Target, lipoprotein NlpC from Gammaproteobacteria: MNVPLSSSPSFTNVYKEWKGTPYKLGGTTQKGIDCSAFVQVGFADVLNMQLPRTTAEQARKGKWVDIKALKKGDLVFFKTGRRLRHVGIYMGNSEFLHASTSQGVMISNLKNPYWQRTYWQARRITP

Starting nanobody (VHH): EVQLVESGGGVVQPGGSLRLSCVASRISFDDYAMAWYRQTPGNQRDWLATIISGYPPDYADSVKGRFTVSRDNAKNTVYLQMNSLRPEDTALYYCRDVLDDYWGQGTLVTVSS

Co-folded model of the target and the binder:
């Protein structure tokens, strides 16, 4: 897992370091990373927590959280295809940090119609 | 510390236009995600638009086609061009640095005849 240059544990540093990283299914590096691997990077760097490798495993961790009760650091999950699942890290105010399949590492908003339509669940991972 | 200052609010008739500005002190906008929100009394802040350098802007359905977010990185300024204003657009408008969760003080927009 690539954690080369985090001098302080913040989502700002994770985003700045990884912005522009393209999506690659199964990827784990700054040459290409998938959504669940990027969540692993964020949790390791910012929260000092180890998460499972796959989106499916991550979707079963922690406590279920109602969308109206989301807090920064919660995982948000989406059904983006028949058997495709997607995950990001909630940033507050309807925003989440993720490795987008089309745009790479970026911030998106839950109020965007696509993300509203595909929203599945949220999980709070606590130590 | 980042300071964000919104300006450009005022009173306008329905159908009118305003351009809001948000100036950041102390840092370059190049790497930051900036967003616009608005708030009416007794309600949560509503997301309107997000602009990230290198990515297309994103908009809430309620303002898509009427509002346009843009940025001038040389001036550390983000703009919200608001056209075809309606009475329901009356609110306190905030800009936000999403990653570090900094907010401005807000600028008031009132749309009334």
């Amino acid at each position: 897992m690539n954690v080369p240059l985090s001098s302080s544990p913040s989502f700002t540093n994770v985003y700045k370091e990884w912005k522009g990283t393209p999506y690659k299914l199964g990827g784990t590096t700054q040459k290409g990373i998938d959504c669940s691997a990027f969540v692993q990077v964020g949790f390791a760097d910012v929260l000092n927590m180890q998460l499972p490798r796959t989106t499916a495993e991550q979707a079963r961790k922690g406590k279920w959280v109602d969308i109206k009760a989301l807090k920064k650091g919660d995982l948000v999950f989406f059904k983006t295809g028949r058997r495709l699942r997607h995950v990001g890290i909630y940033m507050g105010n309807s925003e989440f940090l993720h490795a987008s399949t089309s745009q790479g590492v970026m911030i998106s908003n839950l109020k965007n119609p696509y993300w509203q339509r595909t929203y599945w669940q949220a999980r709070r991972i606590t130590p | 510390e980042v300071q964000l200052v919104e300006s450009g609010g005022g009173v306008v008739q329905p159908g009118g236009s305003l351009r809001l500005s948000c100036v950041a002190s102390r840092i370059s906008f190049d790497d930051y995600a900036m967003a616009w929100y608005r708030q009416t009394p007794g309600n949560q802040r509503d997301w309107l638009a997000t602009i990230i350098s290198g990515y297309p802007p994103d908009y809430a359905d309620s303002v898509k086609g009427r509002f346009t977010v843009s940025r001038d990185n040389a001036k550390n300024t983000v703009y919200l061009q608001m056209n075809s204003l309606r009475p329901e657009d009356t609110a306190l408008y905030y800009c936000r640095d999403v990653l570090d969760d900094y907010w401005g003080q807000g600028t008031l927009v009132t749309v009334s005849s």

Residues are numbered sequentially along each chain, not by an antibody scheme. The site on NlpC combines a helical patch (T12, Y15, K16), strand residues (E95, Q103, V105, M106, I107, N109) and neighbouring loops. The nanobody's CDR1 meets the helix, CDR2 lies mainly along the strands, and CDR3 spans both. Its framework also takes part, with Y37 hydrogen bonding to target N93 and E95, and W47 resting on target N109 and K111.

All structures and outcomes here are computational predictions assessed at the interface, not measurements. Each candidate is made from the template, the best design so far.

## Candidate 1: Y55W

With Y55W in CDR2, the modelled interface deteriorates. The tyrosine lies against target Q103 and M106 and hydrogen bonds to the backbone of V105. The tryptophan variant cannot be placed reliably, perhaps because its larger ring, which lacks the hydroxyl, fits this strand poorly.

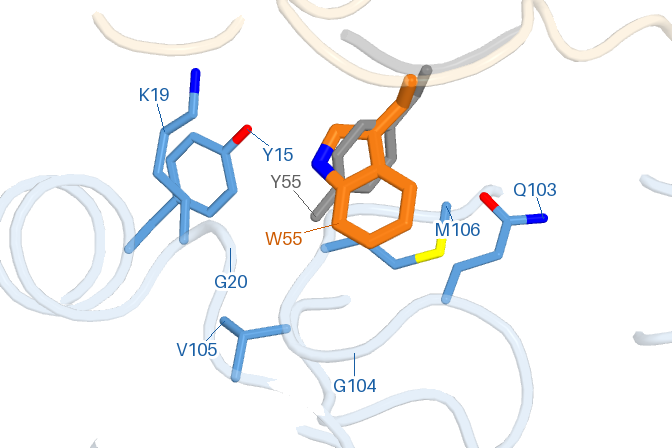
Y55W, with the old side chain gray, the new one orange, and target residues including Q103, V105 and M106 blue. The close-ups each come from a single predicted structure, whose polar contacts are dashed; the discussion ignores those that don't recur across predictions.

## Candidate 2: D30G, Y32F, V98E

D30G and Y32F in CDR1 join V98E in CDR3, and the modelled interface deteriorates. In the template, D30 grazes target K19, Y32 rests on K16, and V98 sits against E95 and I107. The new arrangement is uncertain. Repulsion between glutamate and target E95 is plausible, but no mutation is isolated.

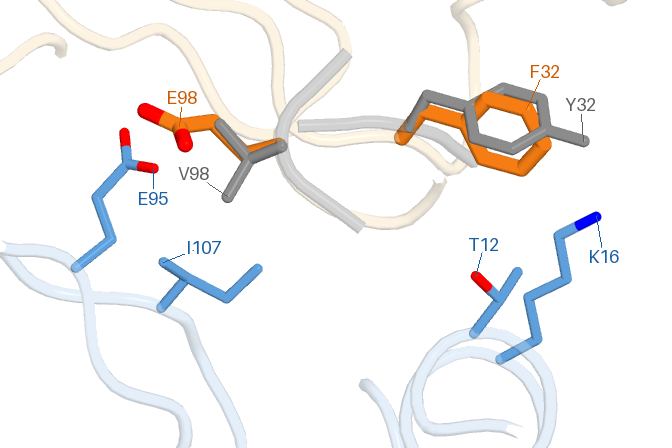
V98E and Y32F overlaid on the template pose, near target T12, K16, E95 and I107.

## Candidate 3: D101E

The modelled interface deteriorates when D101E lengthens an acidic CDR3 side chain. The aspartate only brushes target N93, and the variant has no dependable pose, so the contacts do not explain the result.

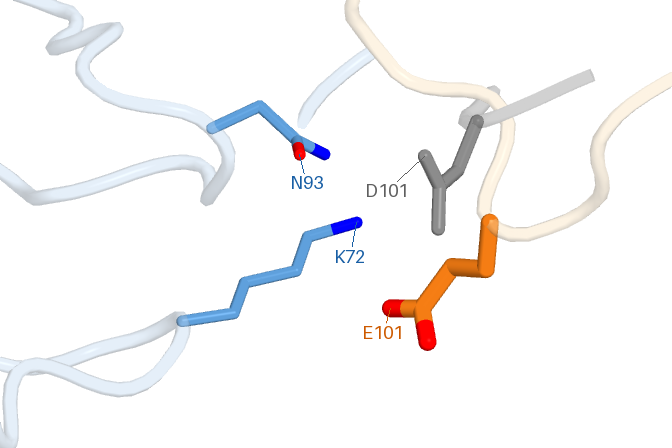
D101E overlaid on the template pose, with target K72 and N93.

## Candidate 4: Y32F, I52Q, D58K

Combining Y32F with the CDR2 mutations I52Q and D58K makes the modelled interface deteriorate. Beforehand, Y32 touches target K16, I52 meets I107, and D58 hydrogen bonds to N112. The new contacts are unresolved. Glutamine may spoil a hydrophobic pairing and lysine cannot accept a hydrogen bond as aspartate does, though any of the three could be responsible.

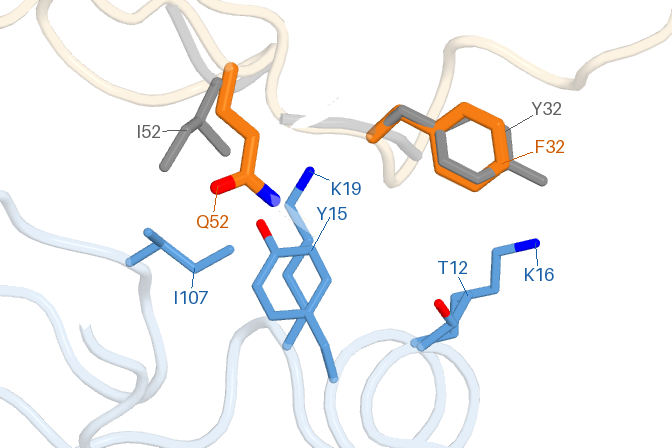
I52Q and Y32F on the template pose, with target residues including K16 and I107.

## Candidate 5: I52H, S53V, L99E

I52H and S53V alter CDR2 while L99E alters CDR3, and the modelled interface deteriorates. Binder I52 and L99 both contact target I107, while S53 hardly reaches K19. L99 also covers target T12 and Y15 and bonds to T12 through its backbone. No clear pose emerges, possibly because polar or charged groups are costly on this largely hydrophobic patch.

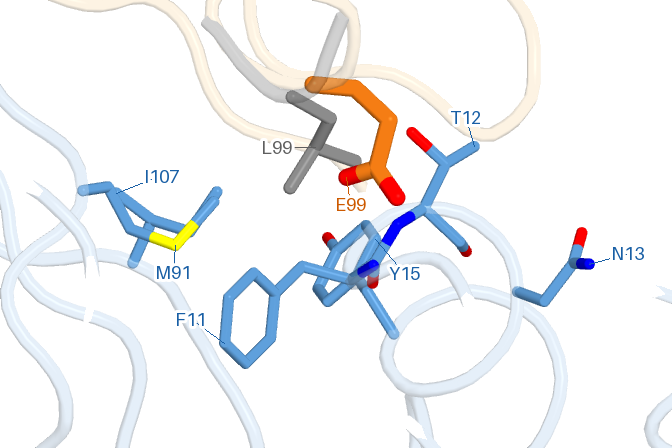
L99E on the template pose, among target residues including T12, Y15 and I107.

## Candidate 6: S53F

S53F alone, in CDR2, causes the modelled interface to deteriorate. Serine makes only glancing contact with target K19, and the variant's position is uncertain. A bulky ring may crowd the loop, but the contacts do not establish this.

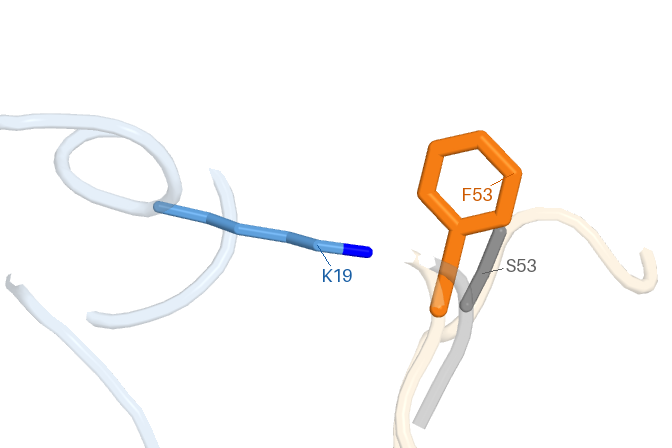
S53F superimposed on the template pose beside target K19.

## Candidate 7: D58N, V98S, D100E

Under D58N in CDR2, with V98S and D100E in CDR3, the modelled interface deteriorates. The template's D58 and D100 hydrogen bond to target N112 and T12, respectively, and V98 lies against E95 and I107. The variant has no trustworthy placement. Altered hydrogen bonding or the loss of valine's nonpolar surface could each contribute.

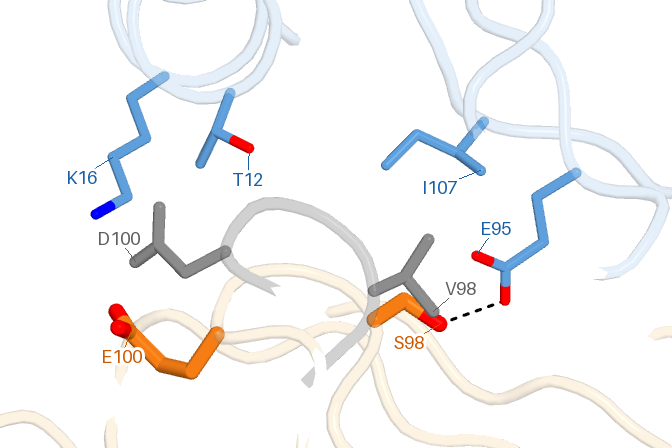
V98S and D100E with target T12, K16, E95 and I107.

## Candidate 8: V98W, L99Y, D100N

V98W, L99Y and D100N change consecutive CDR3 residues, and the modelled interface deteriorates. The original stretch fits against target T12, Y15, E95 and I107, whereas the new one cannot be located with confidence. Two large aromatics may overfill the space, although removing the charge at 100 could also matter.

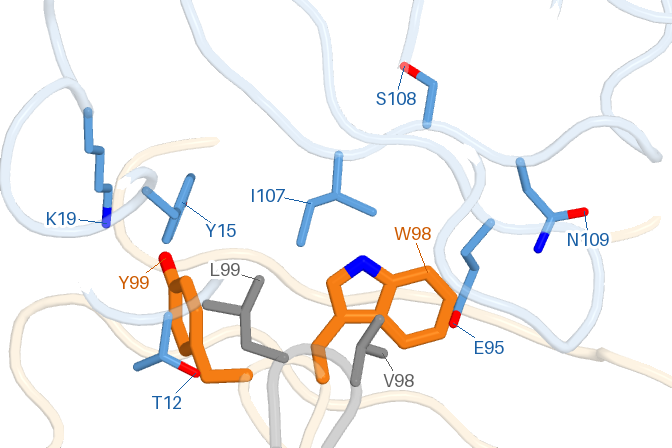
L99Y and V98W on the template pose, with target residues including Y15, E95 and I107.

## Candidate 9: Y32H

With Y32H in CDR1, the modelled interface improves. Tyrosine leans on target K16, while the smaller histidine scarcely reaches it. The gains appear elsewhere: binder W47 and D58 now pack against target N112, and Y55 against K19. A smaller ring may let the nanobody settle more closely across the site. This candidate becomes the template.

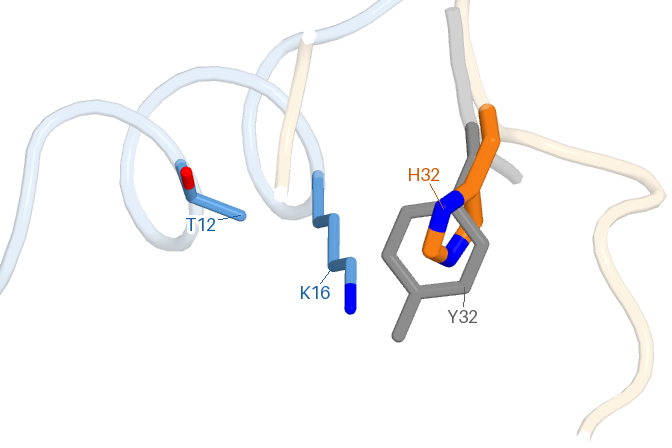
Y32H beside target T12 and K16.

## Candidate 10: H32Q, Y55E, L99M

H32Q, Y55E and L99M, one in each CDR, make the modelled interface deteriorate sharply. H32 has little direct contact, but Y55 lies against target K19, Q103 and M106 and bonds to the backbones of G20 and V105. L99 spans the target's helix and I107. No reliable pose remains. Losing the tyrosine is a likely cause, though its effect is not separated from the others.

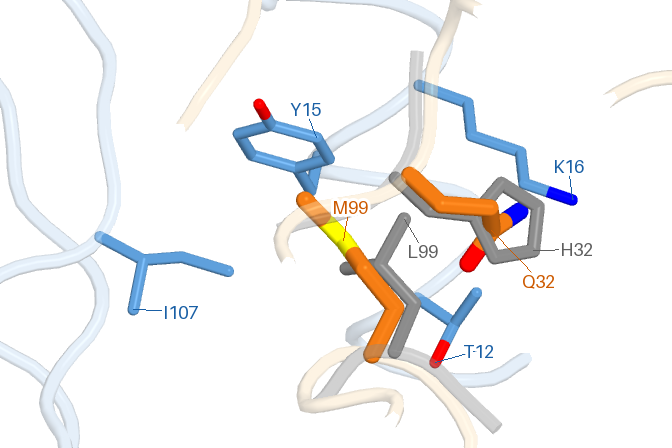
L99M and H32Q on the template pose, with target T12, Y15, K16 and I107.

## Candidate 11: L99V

The modelled interface improves when L99V shortens this CDR3 side chain. Valine keeps the backbone hydrogen bond to target T12 and the packing against T12, Y15 and K16, but gives up I107. Binder R96 also loses contact with target N93. These losses do not explain the gain, although a compact hydrophobic group may sit more comfortably against the helix. L99V joins Y32H in the template.

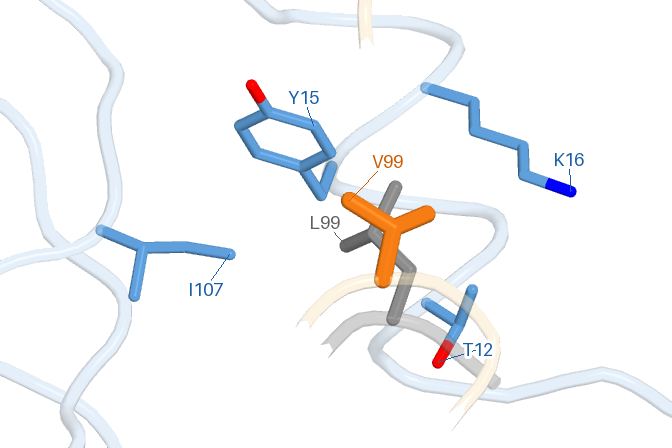
L99V with target T12, Y15, K16 and I107.

## Candidate 12: D31T

After D31T in CDR1, the modelled interface deteriorates greatly. In this template, D31 rests against target K19 and its backbone hydrogen bonds to Y15. Threonine's contacts cannot be assigned. Since it could in principle keep a backbone bond, the cause may be its branched shape or the loss of negative charge near the lysine.

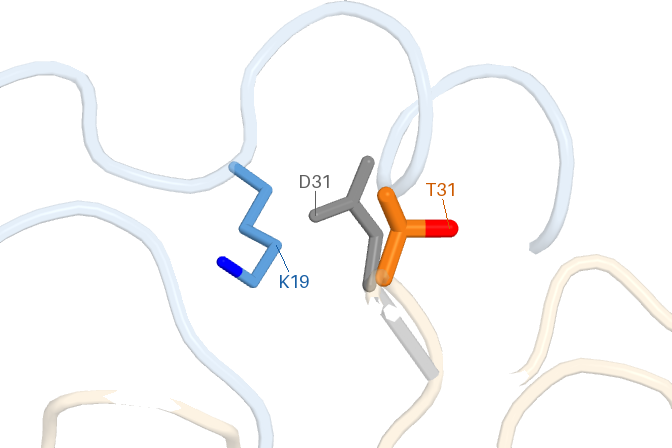
D31T overlaid on the template pose next to target K19.

## Candidate 13: A33S

A33S adds a hydroxyl in CDR1, and the modelled interface deteriorates severely. Alanine lightly touches target Y15 and I107, and the serine variant finds no convincing pose. There may be little room, or no hydrogen bond partner, for a polar group beside this hydrophobic patch.

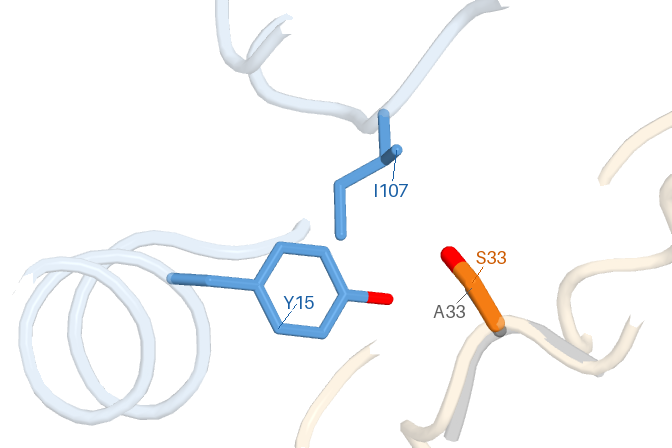
A33S on the template pose, with target Y15 and I107.

## Candidate 14: D31S, R96N, V98T

The modelled interface deteriorates steeply with D31S in CDR1 plus R96N and V98T in CDR3. Previously, D31 contacts target Y15 and K19, R96 forms a salt bridge with E95, and V98 touches E95 and I107. The new geometry is undetermined. Asparagine cannot supply that salt bridge, but the other mutations may share the blame.

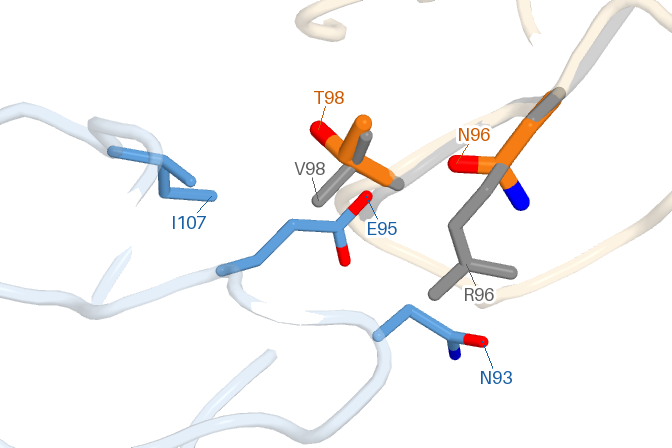
V98T and R96N on the template pose, near target N93, E95 and I107.

## Candidate 15: D58T

D58T in CDR2 brings a large deterioration of the modelled interface. Aspartate both hydrogen bonds to target N112 and packs against it, while the threonine variant lacks a settled position. Its hydroxyl may not match the reach or geometry of the carboxylate.

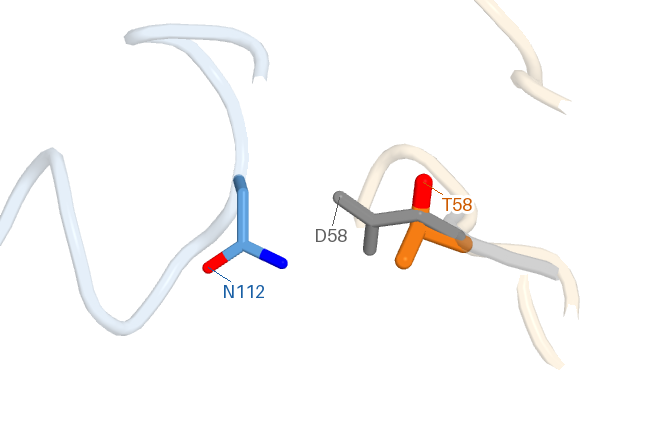
D58T superimposed on the template pose beside target N112.

## Candidate 16: V98D

With V98D in CDR3, the modelled interface deteriorates sharply. Valine fits against target E95 and I107. The variant cannot be positioned confidently, but aspartate would put negative charge beside both an acid and a hydrophobic side chain. A preference for a small nonpolar residue also fits the earlier combinations containing glutamate, serine, tryptophan or threonine here.

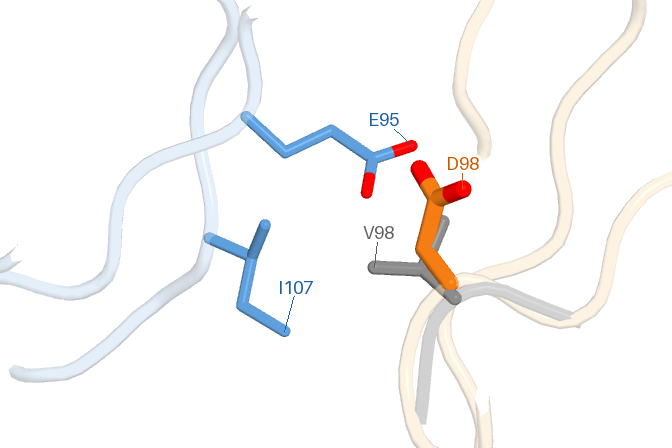
V98D on the template pose, with target E95 and I107.

## Candidate 17: P56I, D101E, Y102F

P56I in CDR2 joins D101E and Y102F in CDR3, and the modelled interface improves. Proline only skims target Q103, whereas I56 makes a backbone hydrogen bond to it, perhaps because replacing proline frees the backbone and restores its amide hydrogen. E101 forms a salt bridge with target K72, where D101 has no stable contact. Neither residue at 102 steadily touches the target. Elsewhere, binder Y37 gains a hydrogen bond to target N109, and V99 loses its backbone bond to T12.

No single mutation can take the credit. D101E alone is unfavorable in the starting design, so any benefit from it probably depends on its surroundings. All three mutations enter the template.

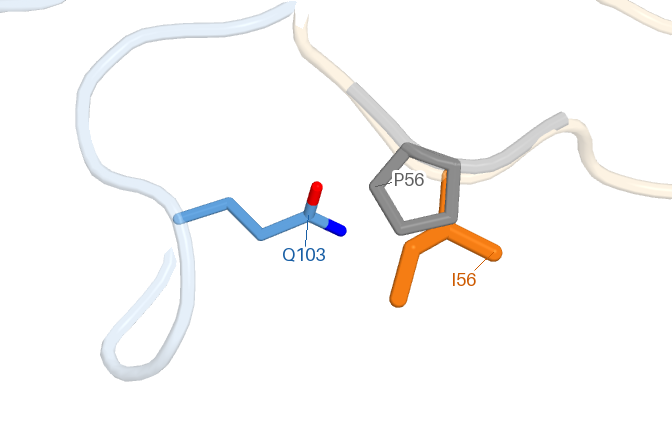
P56I beside target Q103.

## Candidate 18: E101P

E101P in CDR3 makes the modelled interface deteriorate greatly. Glutamate pairs with target K72, and the proline variant yields no credible pose. Proline removes the charge and restricts the backbone, either of which could account for the result. The template keeps E101.

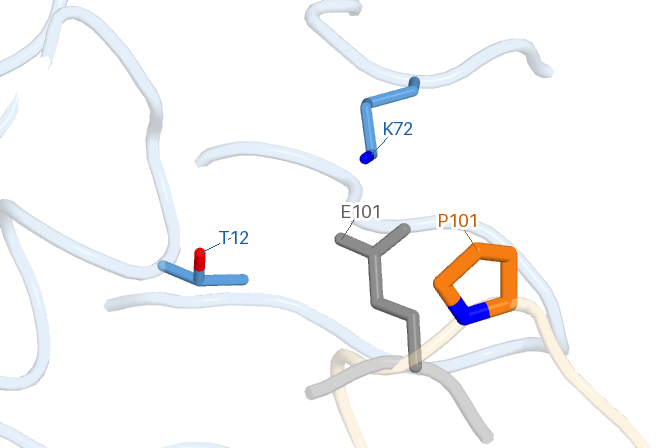
E101P on the template pose, with target T12 and K72.

## The resulting design

The best design overall is candidate 17: EVQLVESGGGVVQPGGSLRLSCVASRISFDDHAMAWYRQTPGNQRDWLATIISGYIPDYADSVKGRFTVSRDNAKNTVYLQMNSLRPEDTALYYCRDVVDEFWGQGTLVTVSS

It carries Y32H, P56I, L99V, D101E and Y102F. Its modelled interface is far better than that of the starting design, although the prediction is only moderately confident.

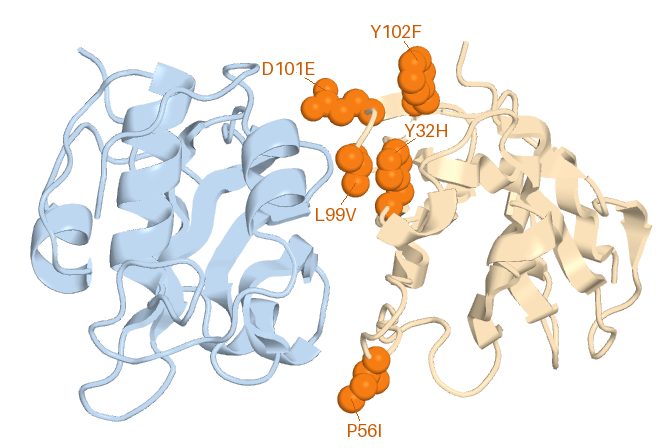
The whole final complex, with the target pale blue, the binder pale orange, and side chains that differ from the start as orange spheres.

## What this target wants

At the centre of the site, the predictions favor compact nonpolar side chains on the binder: V98 against target E95 and I107, V99 against Y15 and K16, and alanine at 33. Histidine is preferred to tyrosine at 32. In CDR2, Y55 offers both a ring for packing and hydrogen bonding to the target backbone, while I56 makes a backbone bond to target Q103.

Around this centre, the favored design matches charges, pairing binder R96 with target E95, D100 with K16, and E101 with K72. Aspartate is preferred to threonine at 31 and at 58, where it bonds to target N112. Framework Y37 and W47 also carry the modelled interface, although no candidate tests them.

The predictions argue against an acid at 98, serine at 33, phenylalanine at 53, tryptophan at 55 and proline at 101. Polar replacements at 52 and 99 also look unfavorable, but appear only in combinations. Positions with little direct contact still need care, since even an added hydroxyl at one of them can greatly weaken the modelled interface.